# Side-chain changes in a minibinder against a Tremellales CASTOR ACT domain protein

The site on this CASTOR ACT domain-containing protein from Tremellales poses a mixed chemical problem. An exposed strand edge offers backbone groups in need of hydrogen-bond partners, while the neighbouring loop and helix intersperse leucines with polar groups. A binder must cover the nonpolar surface without leaving the polar atoms buried and unpaired. All structures and binding effects described here are estimates from computation, and none has been measured.

Target sequence: MTPPDKSSPALHLLVQPYLLYTLQYPASTPVPPSLFTGKHPFLSVTSSPGEITLVIGRDDEAGGTNTTSSAAGDVDLWEELGMGRPRESAGPWRAFRVRGPLDLSLTGILNELTTPLRHASVPIYALSTWDTDYVLVRSDRLDEAVRALEADGWEVIQPGQGA

Starting binder, 93 residues: GYDEYFEGATISVSLFDYEYDGNNYLQITVLIKQIDDGSIIQVTFSILLNDKSYDEIEKAIRDRLKRIFGDDYKKLIDRIVKIIMDIIKEYYN

Computed backbone of the complex, before any changes:
Amino acid sequence: MTPPDKSSPALHLLVQPYLLYTLQYPASTPVPPSLFTGKHPFLSVTSSPGEITLVIGRDDEAGGTNTTSSAAGDVDLWEELGMGRPRESAGPWRAFRVRGPLDLSLTGILNELTTPLRHASVPIYALSTWDTDYVLVRSDRLDEAVRALEADGWEVIQPGQGA
Amino acid sequence: GYDEYFEGATISVSLFDYEYDGNNYLQITVLIKQIDDGSIIQVTFSILLNDKSYDEIEKAIRDRLKRIFGDDYKKLIDRIVKIIMDIIKEYYN
């Protein structure tokens, strides 16, 4: 396997300017249509046996070192969603988005991206979508994750750079 | 080898069929959860169902997973493909 050319602009890692949260609900939980028409910078809804999982970004909490909002235990978060108290919640996360486009010659990109984080013992939530790949890390591990990725040769772009 | 990280992982699969522009599609979501560190890899993609054979469906799924994971993770890909195809054959004849 030929390693990807990490100097390619398509493989730049864009640190997203928003915080993300994961919420788990019982499988029978109604998902309101307004969730999909809301102005979330990121939304993923996964239905599987026994559970519904949301991954949701929030604009108003991006980038700070003094994030005062707790994880998704914050009542305001799920009350805004109309889904009630989750069974479990996690966050805040920060996301790396691969710039893309990821053409057919770029195989194994998610694996190449997640391996240095795994070696640095940084737990992840990785999402491969139609458009590109996202890797989430705990917000308090972001600097550590950036260092591990840069040491592996990735170019990491902060909010407001090169965008 | 490089597959060793995923040998202890839990794999969950969700299937959702839908119609778009006169065609039938199957959306596949794979959740891979590493028990040791709690990391999660979520992969979502769709394949066309319209009169496709099981062999054609399997190939499309395998090709997509090879793009995501690369050639070094054949054992992981084989596990995921088997889980998906078993569900498809049971529920979507």

In the starting model, the binder's third strand pairs with the target's edge through backbone hydrogen bonds from Ile40, Gln42 and Thr44 to target Ile124, Ala126 and Ser128. The binder's second helix lies against the target's Leu102 to Asn111 segment. Each mutant is made from, and compared with, the best design so far, called the incumbent. All changes are in the binder.

Mutant 1. Lys66Arg, placed in the incumbent, is predicted to be inconsequential for binding. Both lysine and arginine at this second-helix position only graze target Thr107 and Gly108. The positive charge is retained and the guanidinium group finds no new partner, so the starting design stays.

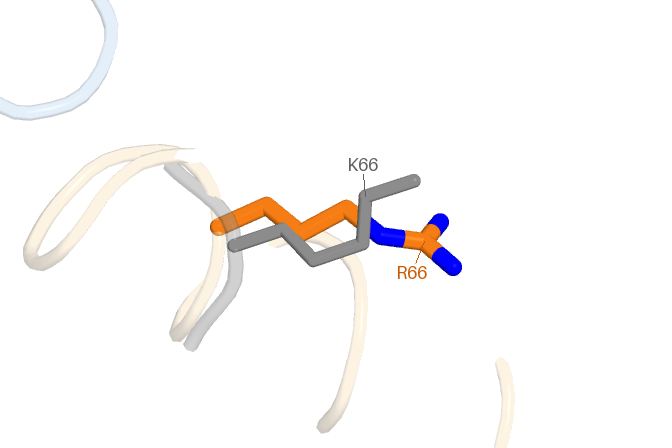
Lys66Arg, with the old side chain in gray and the new one in orange; target residues, blue in these close-ups, are too distant to be drawn here. Throughout, dashed lines are the polar contacts of just the one model drawn; a bond that most other predictions lack is treated as absent in the text.

Mutant 2. With Leu31Trp and Lys66Ser, the predicted interface is about as good as the incumbent's. On the second strand, Leu31 skims target Tyr125, whereas the larger tryptophan rests against target Thr46. Ser66 keeps only a faint contact with target Thr107. Both positions may be tolerant, although opposing effects could cancel, and neither change is kept.

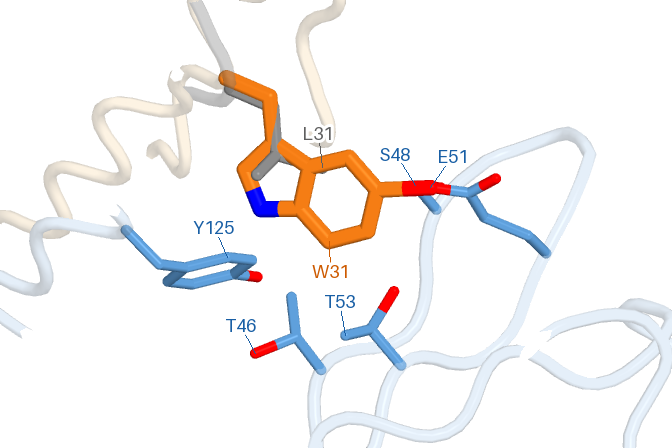
Leu31Trp, with target Thr46, Ser48, Glu51, Thr53 and Tyr125.

Mutant 3. The binder bearing Arg67Thr is predicted to underperform the incumbent. Arg67, on the second helix, lies against target Leu102 and hydrogen-bonds to its backbone, while its own backbone bonds to target Gly108. The mutant cannot be placed on the target with confidence. Threonine is probably too short to replace arginine's reach into this loop, and Arg67 stays.

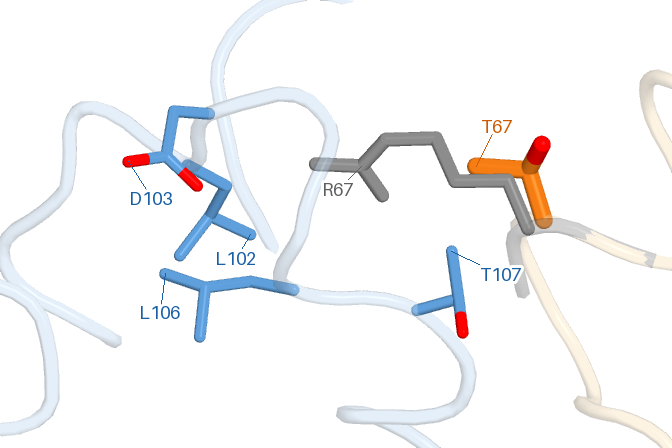
Arg67Thr, with target Leu102, Asp103, Leu106 and Thr107.

Mutant 4. Together, Ile41Trp and Phe69Asn amount to a predicted loss for binding. On the third strand, tryptophan extends the contact of Ile41 with target Ala126 to include Ile124. On the second helix, Asn69 brushes target Gly108 and Asn111 as lightly as Phe69 does. Binder Arg64 and Lys66 gain contacts, but binder Tyr5 leaves target Arg118 and binder Tyr73 loses its hydrogen bond to target Asn111. This suggests a shifted fit that cannot be assigned to either change, and both are dropped.

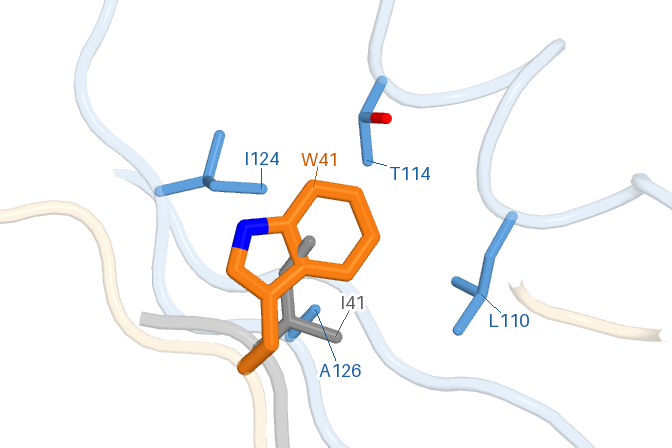
Ile41Trp, with target Leu110, Thr114, Ile124 and Ala126.

Mutant 5. The combination of Gln42Asn and Lys66Arg enhances predicted affinity. Asn42, one methylene shorter than glutamine, preserves the strand pairing, the contact with target Leu127 and the hydrogen bonds to target Thr46 and Tyr125. It gives up the bond to target Ser44 and now packs against Tyr125. Arg66 forms a backbone hydrogen bond with target Gly108, and binder Arg67 adds contacts with target Leu106, Ile109 and Ser128. Only Gln42Asn separates this design from mutant 1, so the shorter amide appears to make the difference, at least alongside Arg66, perhaps by letting the binder settle closer. Both changes enter the incumbent.

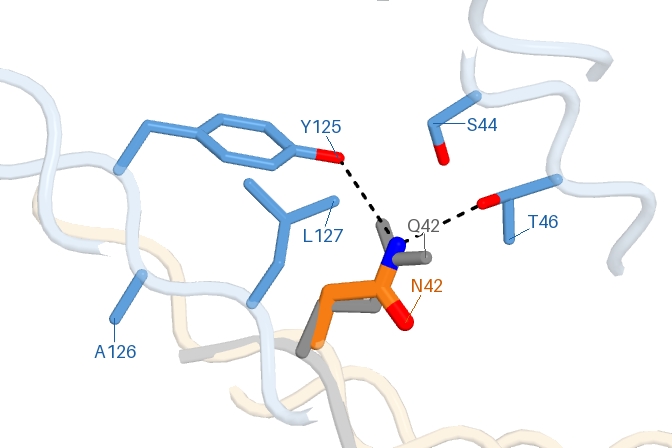
Gln42Asn, with target Ser44, Thr46, Tyr125, Ala126 and Leu127.

Mutant 6. Tyr73Leu is computed to stabilize the complex. In the loop after the second helix, Tyr73 both packs against target Asn111 and hydrogen-bonds to it. Leucine keeps only the packing, and binder Arg66 gains contact with target Thr107. A smaller nonpolar group may seat this region well enough to outweigh the lost bond. Leu73 is carried forward.

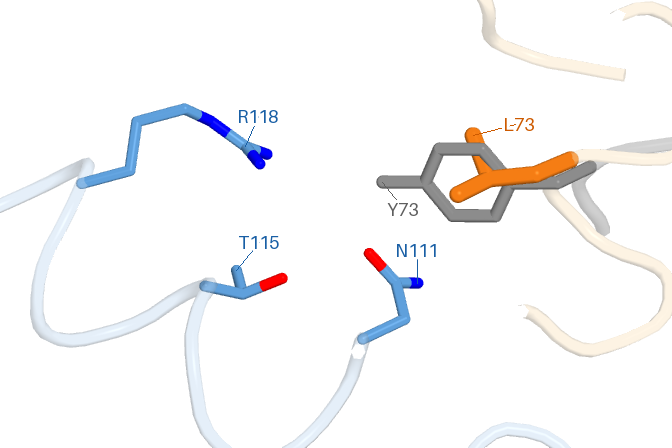
Tyr73Leu, with target Asn111, Thr115 and Arg118.

Mutant 7. Val43Arg appears strongly unfavorable to predicted binding. Val43 lies within the paired strand and makes only slight contact with target Ser128, yet with arginine there is no reliable bound model. A long, charged side chain probably cannot be accommodated at this point in the sheet. Valine is retained.

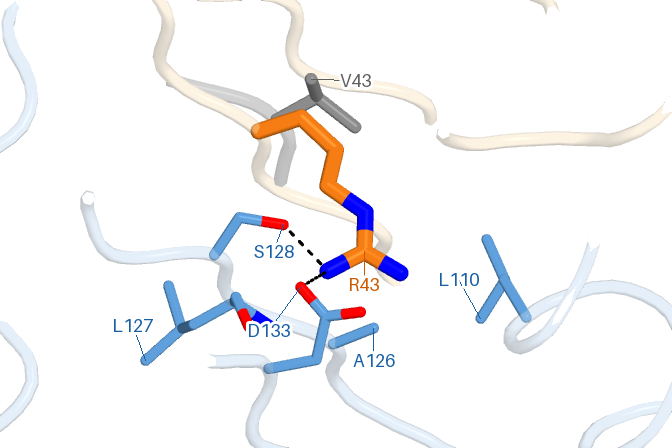
Val43Arg, with target Leu110, Ala126, Leu127, Ser128 and Asp133.

Mutant 8. For Leu73Ile, the predicted interface is far worse than the incumbent's. Leucine's packing on target Asn111 gives way to no consistent contact. Binder Arg66 also loses its hold on target Thr107 and Gly108, and binder Arg67 its contact with target Asp103. Unlike leucine and tyrosine, isoleucine branches at the beta carbon, which may disturb the loop and the adjoining helix. Leu73 stays.

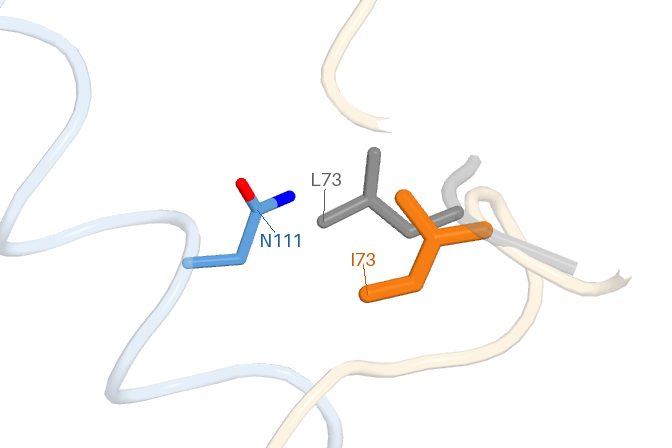
Leu73Ile, with target Asn111.

Mutant 9. The binder bearing Ser14Thr is expected to perform like the incumbent. Either residue on the first strand hydrogen-bonds to the backbone of target Ser47. The hydroxyl is conserved and the added methyl seems to contribute little, so the change is not adopted.

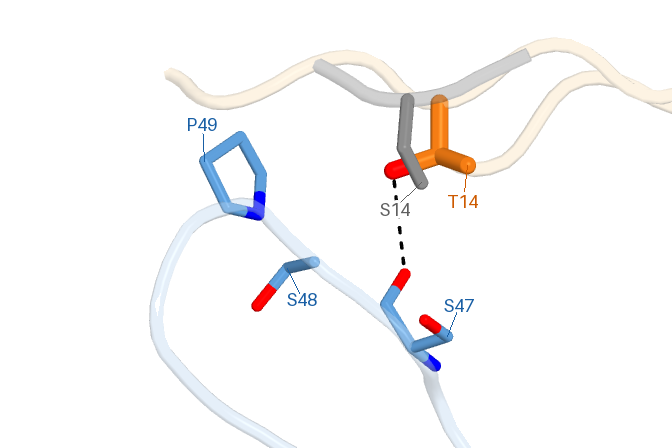
Ser14Thr, with target Ser47, Ser48 and Pro49.

Mutant 10. Ile41Leu with Arg64Pro represents a large predicted loss for binding. Leu41 replaces firm packing on target Ala126 with glancing contacts to Leu110, Ile124 and Ala126. In the incumbent, Arg64 on the second helix packs on target Trp130 and hydrogen-bonds to the backbone of Thr129 and Trp130, whereas proline merely grazes target Leu104. Binder Arg66 also leaves target Thr107. Proline cannot donate these bonds and may distort the helix, but the two changes are not tested separately. Both are discarded.

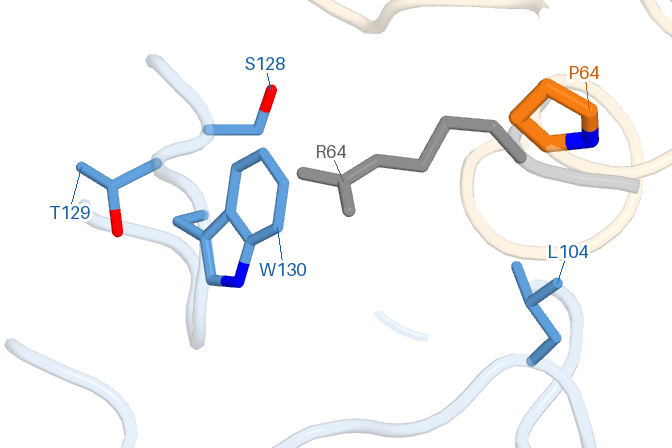
Arg64Pro, with target Leu104, Ser128, Thr129 and Trp130.

Mutant 11. The Phe69Ile substitution sharply reduces predicted affinity. Its direct contacts do not explain this, since both residues only brush target Gly108 and Asn111. Elsewhere, binder Tyr2 and Asp72 gain contacts with target Thr115 and Asn111, respectively, while binder Arg64 loses its bond to target Trp130 and Arg66 releases target Thr107 and Gly108. The aromatic ring may help position the second helix, a role that would also fit mutant 4. Phe69 remains.

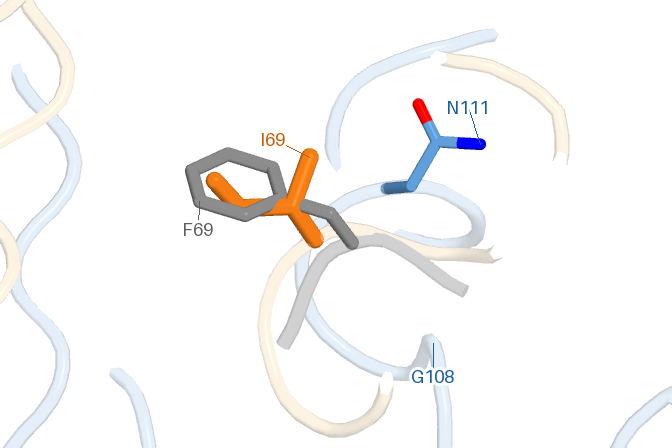
Phe69Ile, with target Gly108 and Asn111.

Mutant 12. Ile40Leu with Gly70Val is computed to destabilize the complex severely, leaving no dependable binding geometry. Ile40 pairs with the backbone of target Ile124 and Ala126 and packs on Tyr125, while Gly70, just past the second helix, lies lightly against target Thr107 and Gly108. Leucine favors strands less than isoleucine does, and valine cannot readily adopt the turns open to glycine. Either could be responsible, and neither is kept.

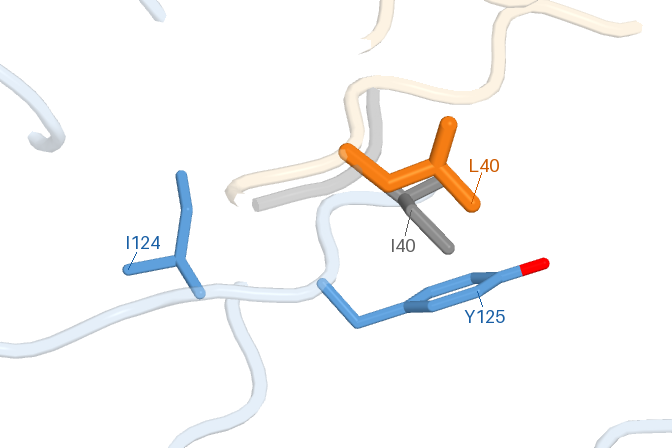
Ile40Leu, with target Ile124 and Tyr125.

Mutant 13. Placed in the incumbent, Ile41Glu is predicted to be highly unfavorable to binding. Ile41 packs on target Ala126, and the glutamate mutant has no well-defined position on the target. Burying a carboxylate against this largely nonpolar patch is probably costly. Ile41 stays.

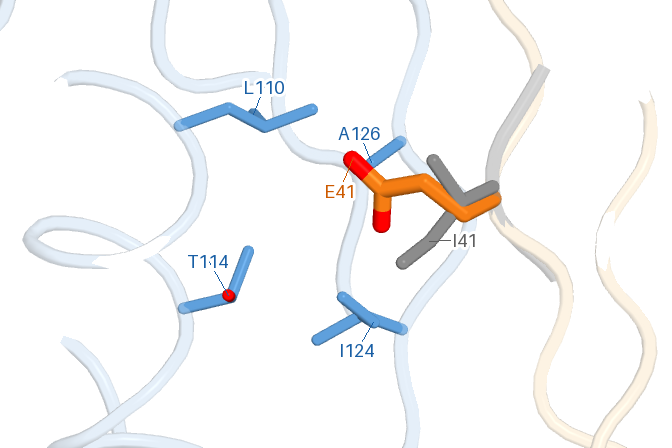
Ile41Glu, laid onto the earlier design's pose, with target Leu110, Thr114, Ile124 and Ala126.

Mutant 14. With Ile68Ser, the predicted interface is better than the incumbent's. Serine at this second-helix position keeps the backbone hydrogen bonds to target Leu110 and Asn111 and the packing on Leu110, but loses isoleucine's contact with target Ser128. Binder Arg64 now bonds to Ser128 and releases the backbone of target Trp130, and binder Arg67 gains bonds to the backbone of target Leu102 and Thr129. Binder Asn42 loses its contacts with target Tyr125. Removing bulk may give the two arginines better access to the target's loops. Ser68 joins the incumbent.

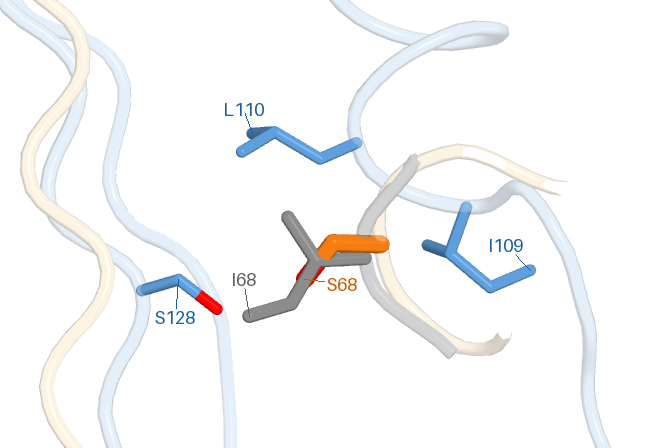
Ile68Ser, with target Ile109, Leu110 and Ser128.

Mutant 15. The binder bearing Ile84Thr is predicted to match the incumbent. Neither residue at this third-helix position makes lasting contact with the target, which is consistent with the neutral result. The change is not adopted.

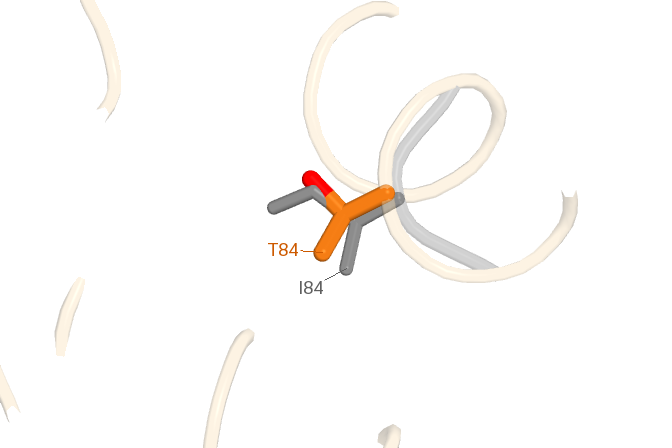
Ile84Thr, with no target residue near enough to be drawn.

The best design overall is mutant 14, which carries Gln42Asn, Lys66Arg, Ile68Ser and Tyr73Leu. Its interface is modelled with confidence, and its predicted binding is far better than that of the starting design.

Final binder: GYDEYFEGATISVSLFDYEYDGNNYLQITVLIKQIDDGSIINVTFSILLNDKSYDEIEKAIRDRLRRSFGDDLKKLIDRIVKIIMDIIKEYYN

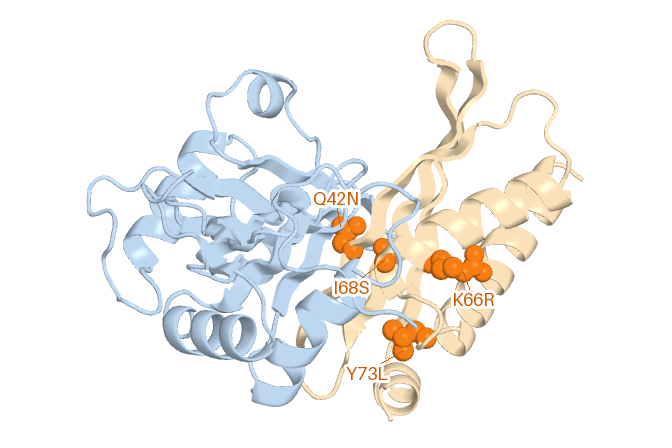
The final complex, with the target in pale blue, the binder in pale orange and the side chains that differ from the start as orange spheres.

The predictions favor a binder that pairs a strand with target Ile124, Ala126 and Ser128 through binder positions 40, 42 and 44. Along this strand, the favored design has isoleucine at 40 and 41, a short amide at 42 to bond with target Thr46, and a compact valine at 43. On the second helix, Arg64 and Arg67 supply long hydrogen-bond donors for the target's loops around Leu102 and Thr129. A small serine at 68 suits target Leu110, and leucine at 73 suits target Asn111. Positions 14, 66 and 84 appear tolerant of the changes tried.

The predictions disfavor glutamate at 41, arginine at 43, threonine at 67 and isoleucine at 69 or 73. Proline at 64, valine at 70, leucine at 40 or 41, tryptophan at 41 and asparagine at 69 warrant caution, though each is seen only as part of a pair. Light contact with the target does not make a position free to change, as Val43 and Phe69 show in these models.